Target, a probable molybdenum cofactor guanylyltransferase from Bacilli (possibly one domain of it): MGNIAGLLLAGGQSRRFGSPKAFLRMDEKYFYQYSVDSLREITVSIVMITNTELKALFDEEADDLAIITDNEYFKGAGPLAGMYTGMEYLSADWYITAPIDVPFINTAIFHTLLSYEKENIDAVVPVVSGEIQPLISIYHHSVKEVILEQLQKEILSVHRLLENLNVRYIPMKEEKCFYNINLREDYYKWIAGPKNENN
Starting binder, a nanobody: QVQLVESGGGLVQAGGSLRLSCTASGYTLSNKPTAWYRQAPGKERELVAAIYGNGRTKYADSVKGRFTISRDNTKNTVSLQMDSLKPEDTAVYYCNARSVSGETYEYSEFWGQGTQVTVSS

Backbone model:
Amino acid sequence: MGNIAGLLLAGGQSRRFGSPKAFLRMDEKYFYQYSVDSLREITVSIVMITNTELKALFDEEADDLAIITDNEYFKGAGPLAGMYTGMEYLSADWYITAPIDVPFINTAIFHTLLSYEKENIDAVVPVVSGEIQPLISIYHHSVKEVILEQLQKEILSVHRLLENLNVRYIPMKEEKCFYNINLREDYYKWIAGPKNENN
Amino acid sequence: QVQLVESGGGLVQAGGSLRLSCTASGYTLSNKPTAWYRQAPGKERELVAAIYGNGRTKYADSVKGRFTISRDNTKNTVSLQMDSLKPEDTAVYYCNARSVSGETYEYSEFWGQGTQVTVSS
């Protein structure tokens, strides 16, 4: 088994909540801390890749976490830029990606993905209810060069990356672990809980 | 409706050649991964060769140097040229196509019905 690194993808965060959603809380923990905790047991190193604005906020709040911004050449080029930047920063055989807005994520998901690691597989990607989850996945280190080639051609989509890779798609039944909390409605539904309210 | 239709299978003597073709209808093969799998009696289905969206190819070790996968976008066809055939290549060969929607991230996978290849010694 080789070295495994964690890439926390935080570069495209929206302020739709009135504040960065990475600093929303569930059960006394920030959202990003759930992703960090889920990765700690199975990775040798973790880096968060974010933008300059969010990095300043994380530097005030986050201890013991390496936080970097996108490679200057590909600044603002979405999740692929973050993945490339993280793969350049951390040397590893495999990379686990996770976003910071999935507070229900757990380590068991990543253990399952790693059980499909084998020769000639470039990535292991969950499929939940017929939809792929490429930002909660594992990638072989050789994928870095394919990402670079795609970024140089200004093709920014993750689905196009996957069409150039030998991907193992793994059906998974746990939908909740993959929920992104992106909107105020998601927060009240899954985090704050329903109340007999008159909001 | 998506259909993948394999053709070109048959009986051939060891050392011979066959060319398999997979033609798609209702689905465009260009810029997407397409693969050939095979399944011999009593064995699991195994990857033989794949061609990916950017034109990269991969081959099983057992067929490297003997088989060549190619895609013709004008005919919407992926082919497998099989040279120096061995009795161990005897199997049903299946075409497999995969795609992911850029809008919904829906995963789709399609299989052909298979074509028999039999290599006699």

Residues are numbered sequentially along each chain. Each outcome below reflects how a structure prediction model sees the interface; nothing here was measured at the bench.

The target's site combines a helical stretch (H159, R160, L162, E163, N164), strand residues V127, V167 and Y169, and loops carrying N120, D122, G130, E131, I132 and P134. It offers acidic, polar and greasy patches side by side. In the starting model, the binder's CDR1 residue P33 sits against E163. CDR2 covers N164 to N166 and reaches D122 through R56 and K58. CDR3 lays V100, Y105 and Y107 around I132. This design is the first reference.

The first variant is S101H+G102Q, in CDR3, and binding is predicted to hold at about the same level. In the reference, both small residues only graze the target's H159. Q102 now rests against H159, while H101 finds no lasting partner. One contact gained at the rim probably counts for little. The reference stays as it was.

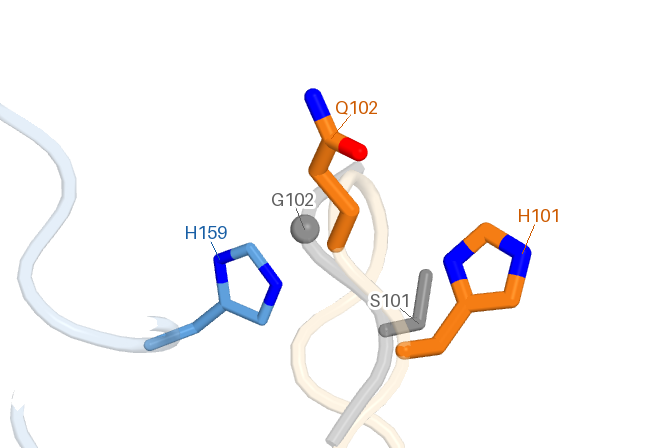
The binder mutations S101H and G102Q near target residue H159, with old side chains gray, new ones orange and the target blue. Only one of the repeated predictions is pictured each time, with dashes for its possible hydrogen bonds; only those that persist from model to model count as bonds in the text.

If Y52T+K58R is made in CDR2, binding to the target is likely to be better. T52 keeps its contact with N164 and L165 but gives up N166. R58 retains K58's salt bridge with D122 and its contact with N166, though not the hydrogen bond to N120's backbone. The binder's K32 also gains a salt bridge with E163, and this extra charge pairing may help. The two mutations are not separated. This variant becomes the reference.

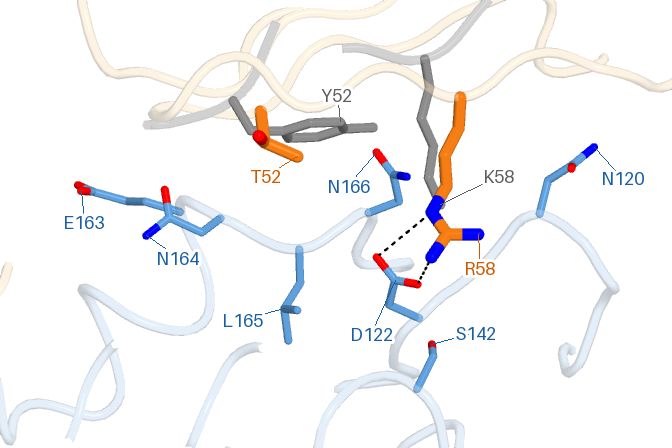
The binder mutations Y52T and K58R beside target residues including N120, D122, E163, N164, L165 and N166.

Probably, G53A+V100A leaves the binder holding the target far less tightly. In the reference, G53 in CDR2 pairs backbone to backbone with E163, and V100 in CDR3 lies against I132 and Y169. The model cannot place either alanine reliably. Trimming V100 removes greasy surface, a plausible part of the loss, but the pair cannot be untangled. The reference is unchanged.

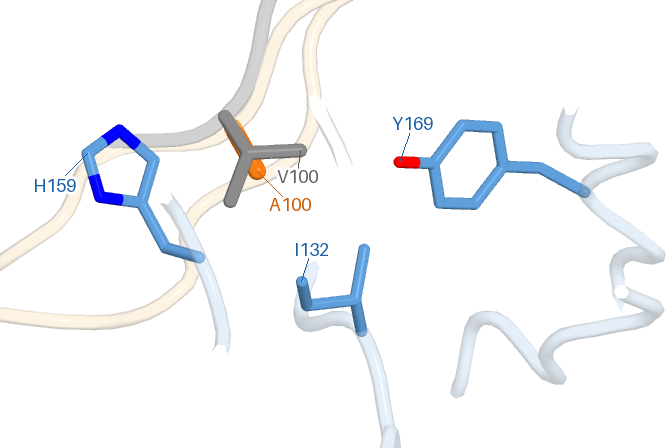
The binder mutation V100A near target residues I132, H159 and Y169.

When introduced into CDR3, T104A+Y105F is predicted to impair binding. Residue 104 merely brushes E131 before and after. F105 keeps the backbone pairing with I132 and the contacts with I132 and H159, but loses P134. Both mutations remove a hydroxyl, which may matter in this partly polar loop region. The reference stays.

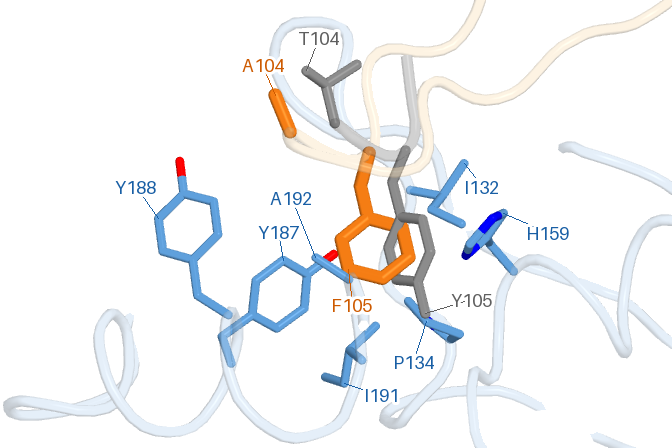
The binder mutations T104A and Y105F near target residues including I132, P134 and H159.

Next comes G102P+E106R, also in CDR3, and binding is predicted to improve. G102 only skims H159, whereas P102 settles against it. At 106, the side chain lightly touches G130 and E131, and arginine adds S129. Replacing an acid with a base beside the target's E131 swaps likely repulsion for attraction, a reasonable inference, though the proline may contribute too. This variant is the new reference.

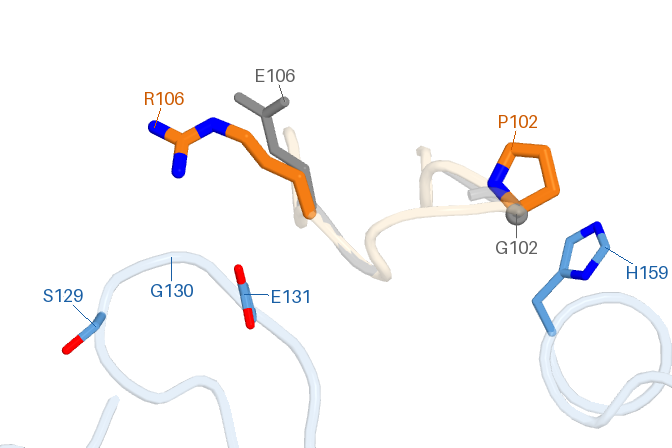
The binder mutations G102P and E106R near target residues S129, G130, E131 and H159.

If T52F+V100I is made, binding is likely to be better. F52 in CDR2 covers N164, L165 and regains N166, while R58 gives up its own contact with N166. In CDR3, V100 touches I132 and Y169; I100 touches I132, H159 and L162. Both changes add nonpolar surface, which probably suits L165, I132 and L162. They arrive together, so neither earns sole credit. The reference moves to this variant.

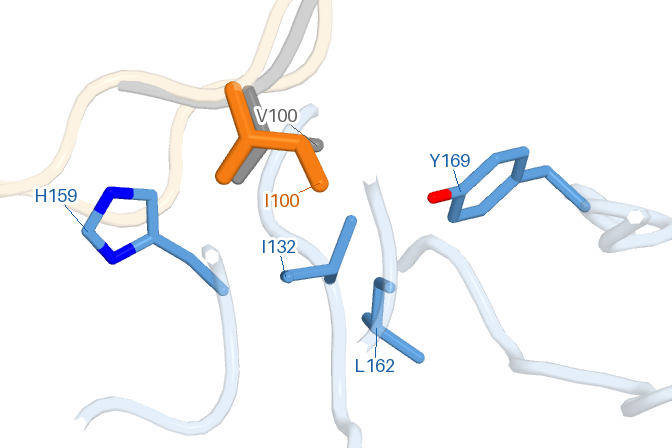
The binder mutation V100I near target residues I132, H159, L162 and Y169.

Probably, F52I+R58M, both in CDR2, leaves the binder holding the target much less tightly. I52 keeps N164 and L165 but loses N166. R58 had bonded to N120's backbone and formed a salt bridge with D122; M58 only leans on N166. An uncharged side chain cannot answer D122's charge, a likely contributor. The reference does not change.

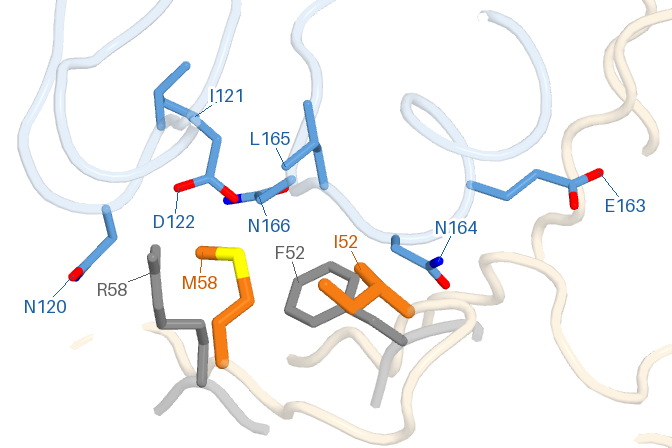
The binder mutations F52I and R58M beside target residues including N120, D122, N164, L165 and N166.

When introduced together, P33L in CDR1 and P102T in CDR3 (P33L+P102T) are predicted to impair binding severely. The two prolines had rested on E163 and H159 respectively. Neither replacement is placed with confidence, so the contacts cannot say which change does the harm. The reference is kept.

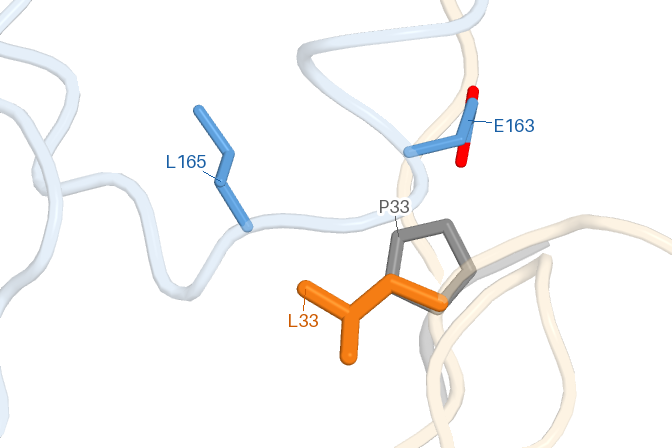
The binder mutation P33L near target residues E163 and L165.

The next variant is R56D+T104V, and binding is predicted to worsen greatly. R56, in CDR2, only skims V146 in this reference, though it bridged to D122 in the starting model. D56 finds no stable partner. T104 and V104 alike just graze E131. Placing an acid near D122 may add repulsion, but T104V is not excluded as a cause. The reference stands.

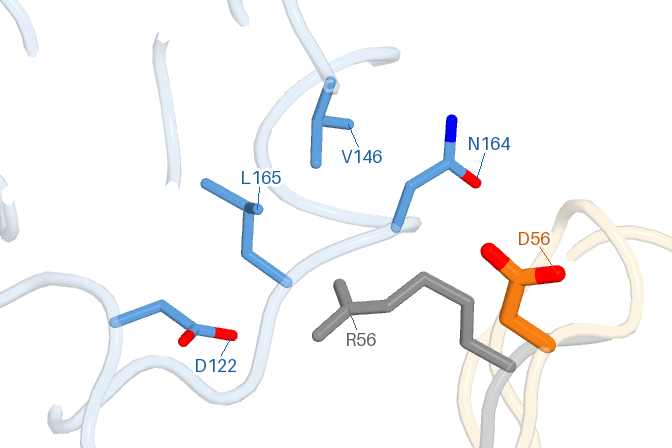
The binder mutation R56D near target residues D122, V146, N164 and L165.

If G53Y+Y107F is made, binding is likely to be better. Y53 keeps G53's backbone pairing with E163 and adds side-chain contact with R160 and E163. In CDR3, F107 preserves everything Y107 had: V127, I132 and Y169, plus the backbone pairing with G130. The added aromatic surface at 53 is a sensible explanation, and the loss of the hydroxyl at 107 at least costs no listed contact. This variant becomes the reference.

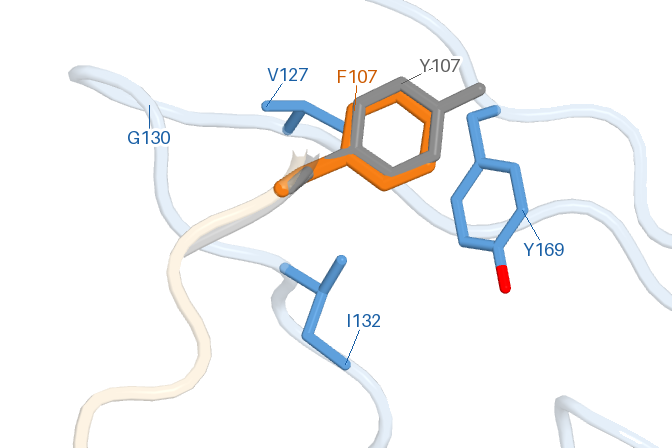
The binder mutation Y107F near target residues V127, G130, I132 and Y169.

Probably, R58I+I100L leaves the binder holding the target far less tightly. R58 had bonded to N120 and bridged to D122; I58 merely touches N166. L100 keeps I132, H159 and L162. R56 now reaches D122 and N164's backbone, yet this does not rescue the variant. Losing the charge at 58 is a likely factor, with the effect of I100L unresolved. The reference remains.

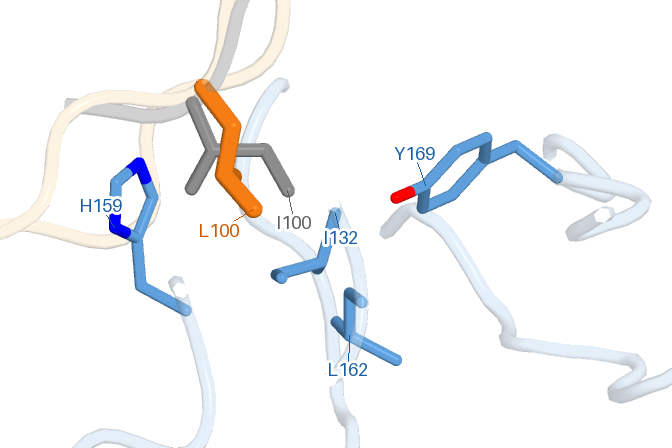
The binder mutation I100L near target residues I132, H159, L162 and Y169.

When introduced together, P33L in CDR1 and R98Y in CDR3 (P33L+R98Y) are predicted to impair binding severely. R98 had bonded to V167's backbone and lain against Y169, while P33 met E163. Neither new side chain is confidently positioned. Tyrosine lacks arginine's charge and reach, but the damage cannot be assigned. The reference is retained.

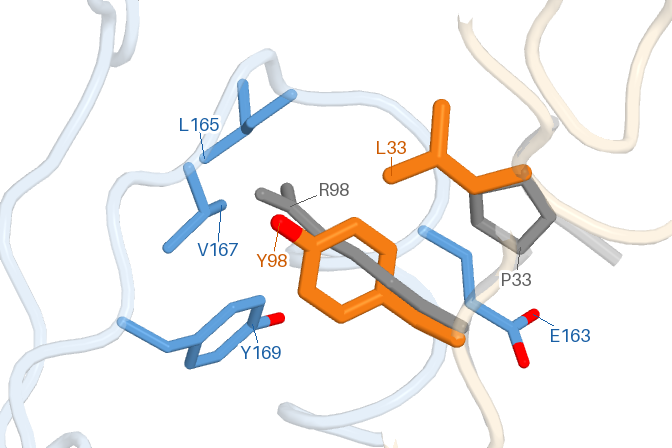
The binder mutations P33L and R98Y near target residues E163, L165, V167 and Y169.

The variant P33I+R58S follows, and binding is predicted to worsen greatly. I33 only grazes E163 and L165. S58 bonds to N166 but abandons N120 and D122. R106 gains a salt bridge with E131, without compensating. Serine is short and neutral, so it probably cannot replace arginine beside D122. The reference is still the same.

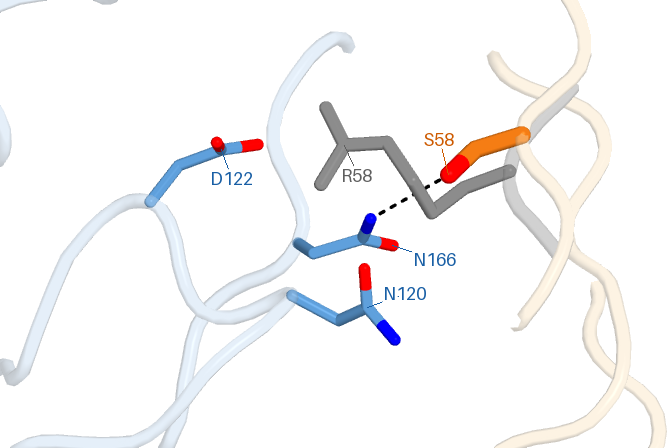
The binder mutation R58S near target residues N120, D122 and N166.

If P102K+F107W is made in CDR3, binding is likely to be much poorer. Yet K102 still meets H159, and W107 keeps V127, I132, Y169 and the backbone pairing with G130. R106 even forms a salt bridge with E131. These contacts do not explain the drop. The reference is not replaced.

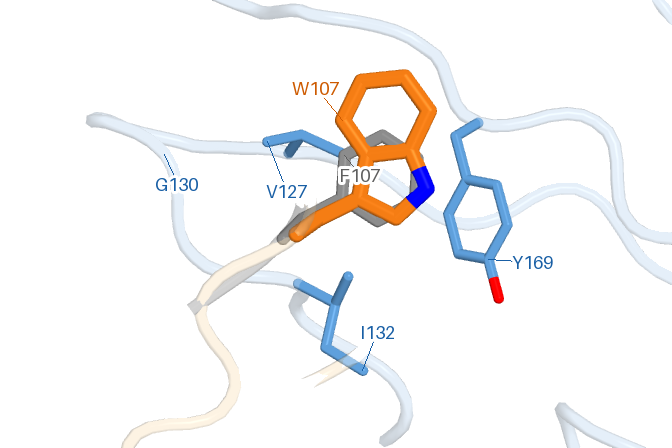
The binder mutation F107W near target residues V127, G130, I132 and Y169.

Probably, P33L+F107R leaves the binder holding the target far less tightly. L33 only skims E163 and L165. R107 still touches I132 and Y169 but loses V127 and the backbone pairing with G130. A charged side chain is likely a poor match for this greasy pocket, though P33L may share the blame. The reference holds.

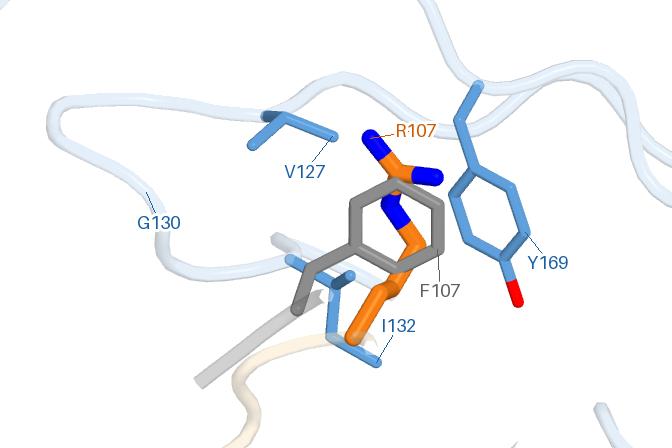
The binder mutation F107R near target residues V127, G130, I132 and Y169.

The overall best is therefore the variant that introduced G53Y+Y107F, predicted to bind far better than the starting design. It differs from the start by Y52F, G53Y, K58R, V100I, G102P, E106R and Y107F.

Final binder: QVQLVESGGGLVQAGGSLRLSCTASGYTLSNKPTAWYRQAPGKERELVAAIFYNGRTRYADSVKGRFTISRDNTKNTVSLQMDSLKPEDTAVYYCNARSISPETYRFSEFWGQGTQVTVSS

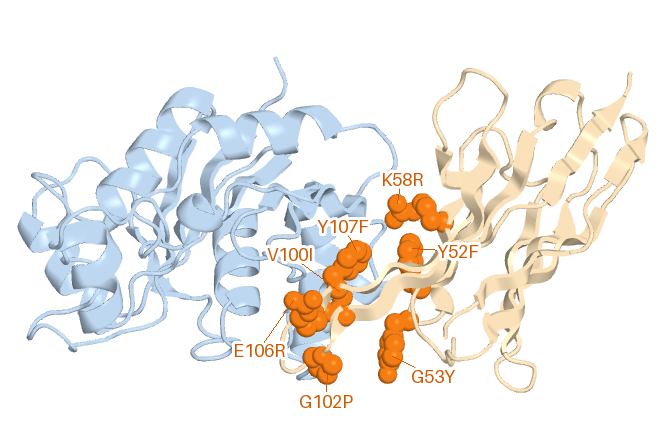
The whole final complex, with the target pale blue, the binder pale orange and the side chains that differ from the start shown as orange spheres.

For this target, the predictions favor a basic anchor at binder position 58, facing D122 and N120. Arginine serves there, and every variant replacing it with a neutral residue fares far worse, always alongside a second mutation. Aromatic residues at 52 and 53 suit the N164 to N166 stretch and the R160/E163 surface, although threonine at 52 also appeared in an improved variant. Around I132, position 100 favors a branched aliphatic side chain, isoleucine in the best design, and 107 favors phenylalanine; alanine at 100 and arginine or tryptophan at 107 appear only in much poorer variants. Keeping P33, R56, R98 and Y105 looks prudent, and so does proline at 102, though paired mutations leave each one's share uncertain. Near E119, D122 and E131, basic side chains are the safer choice, and new acids are best avoided.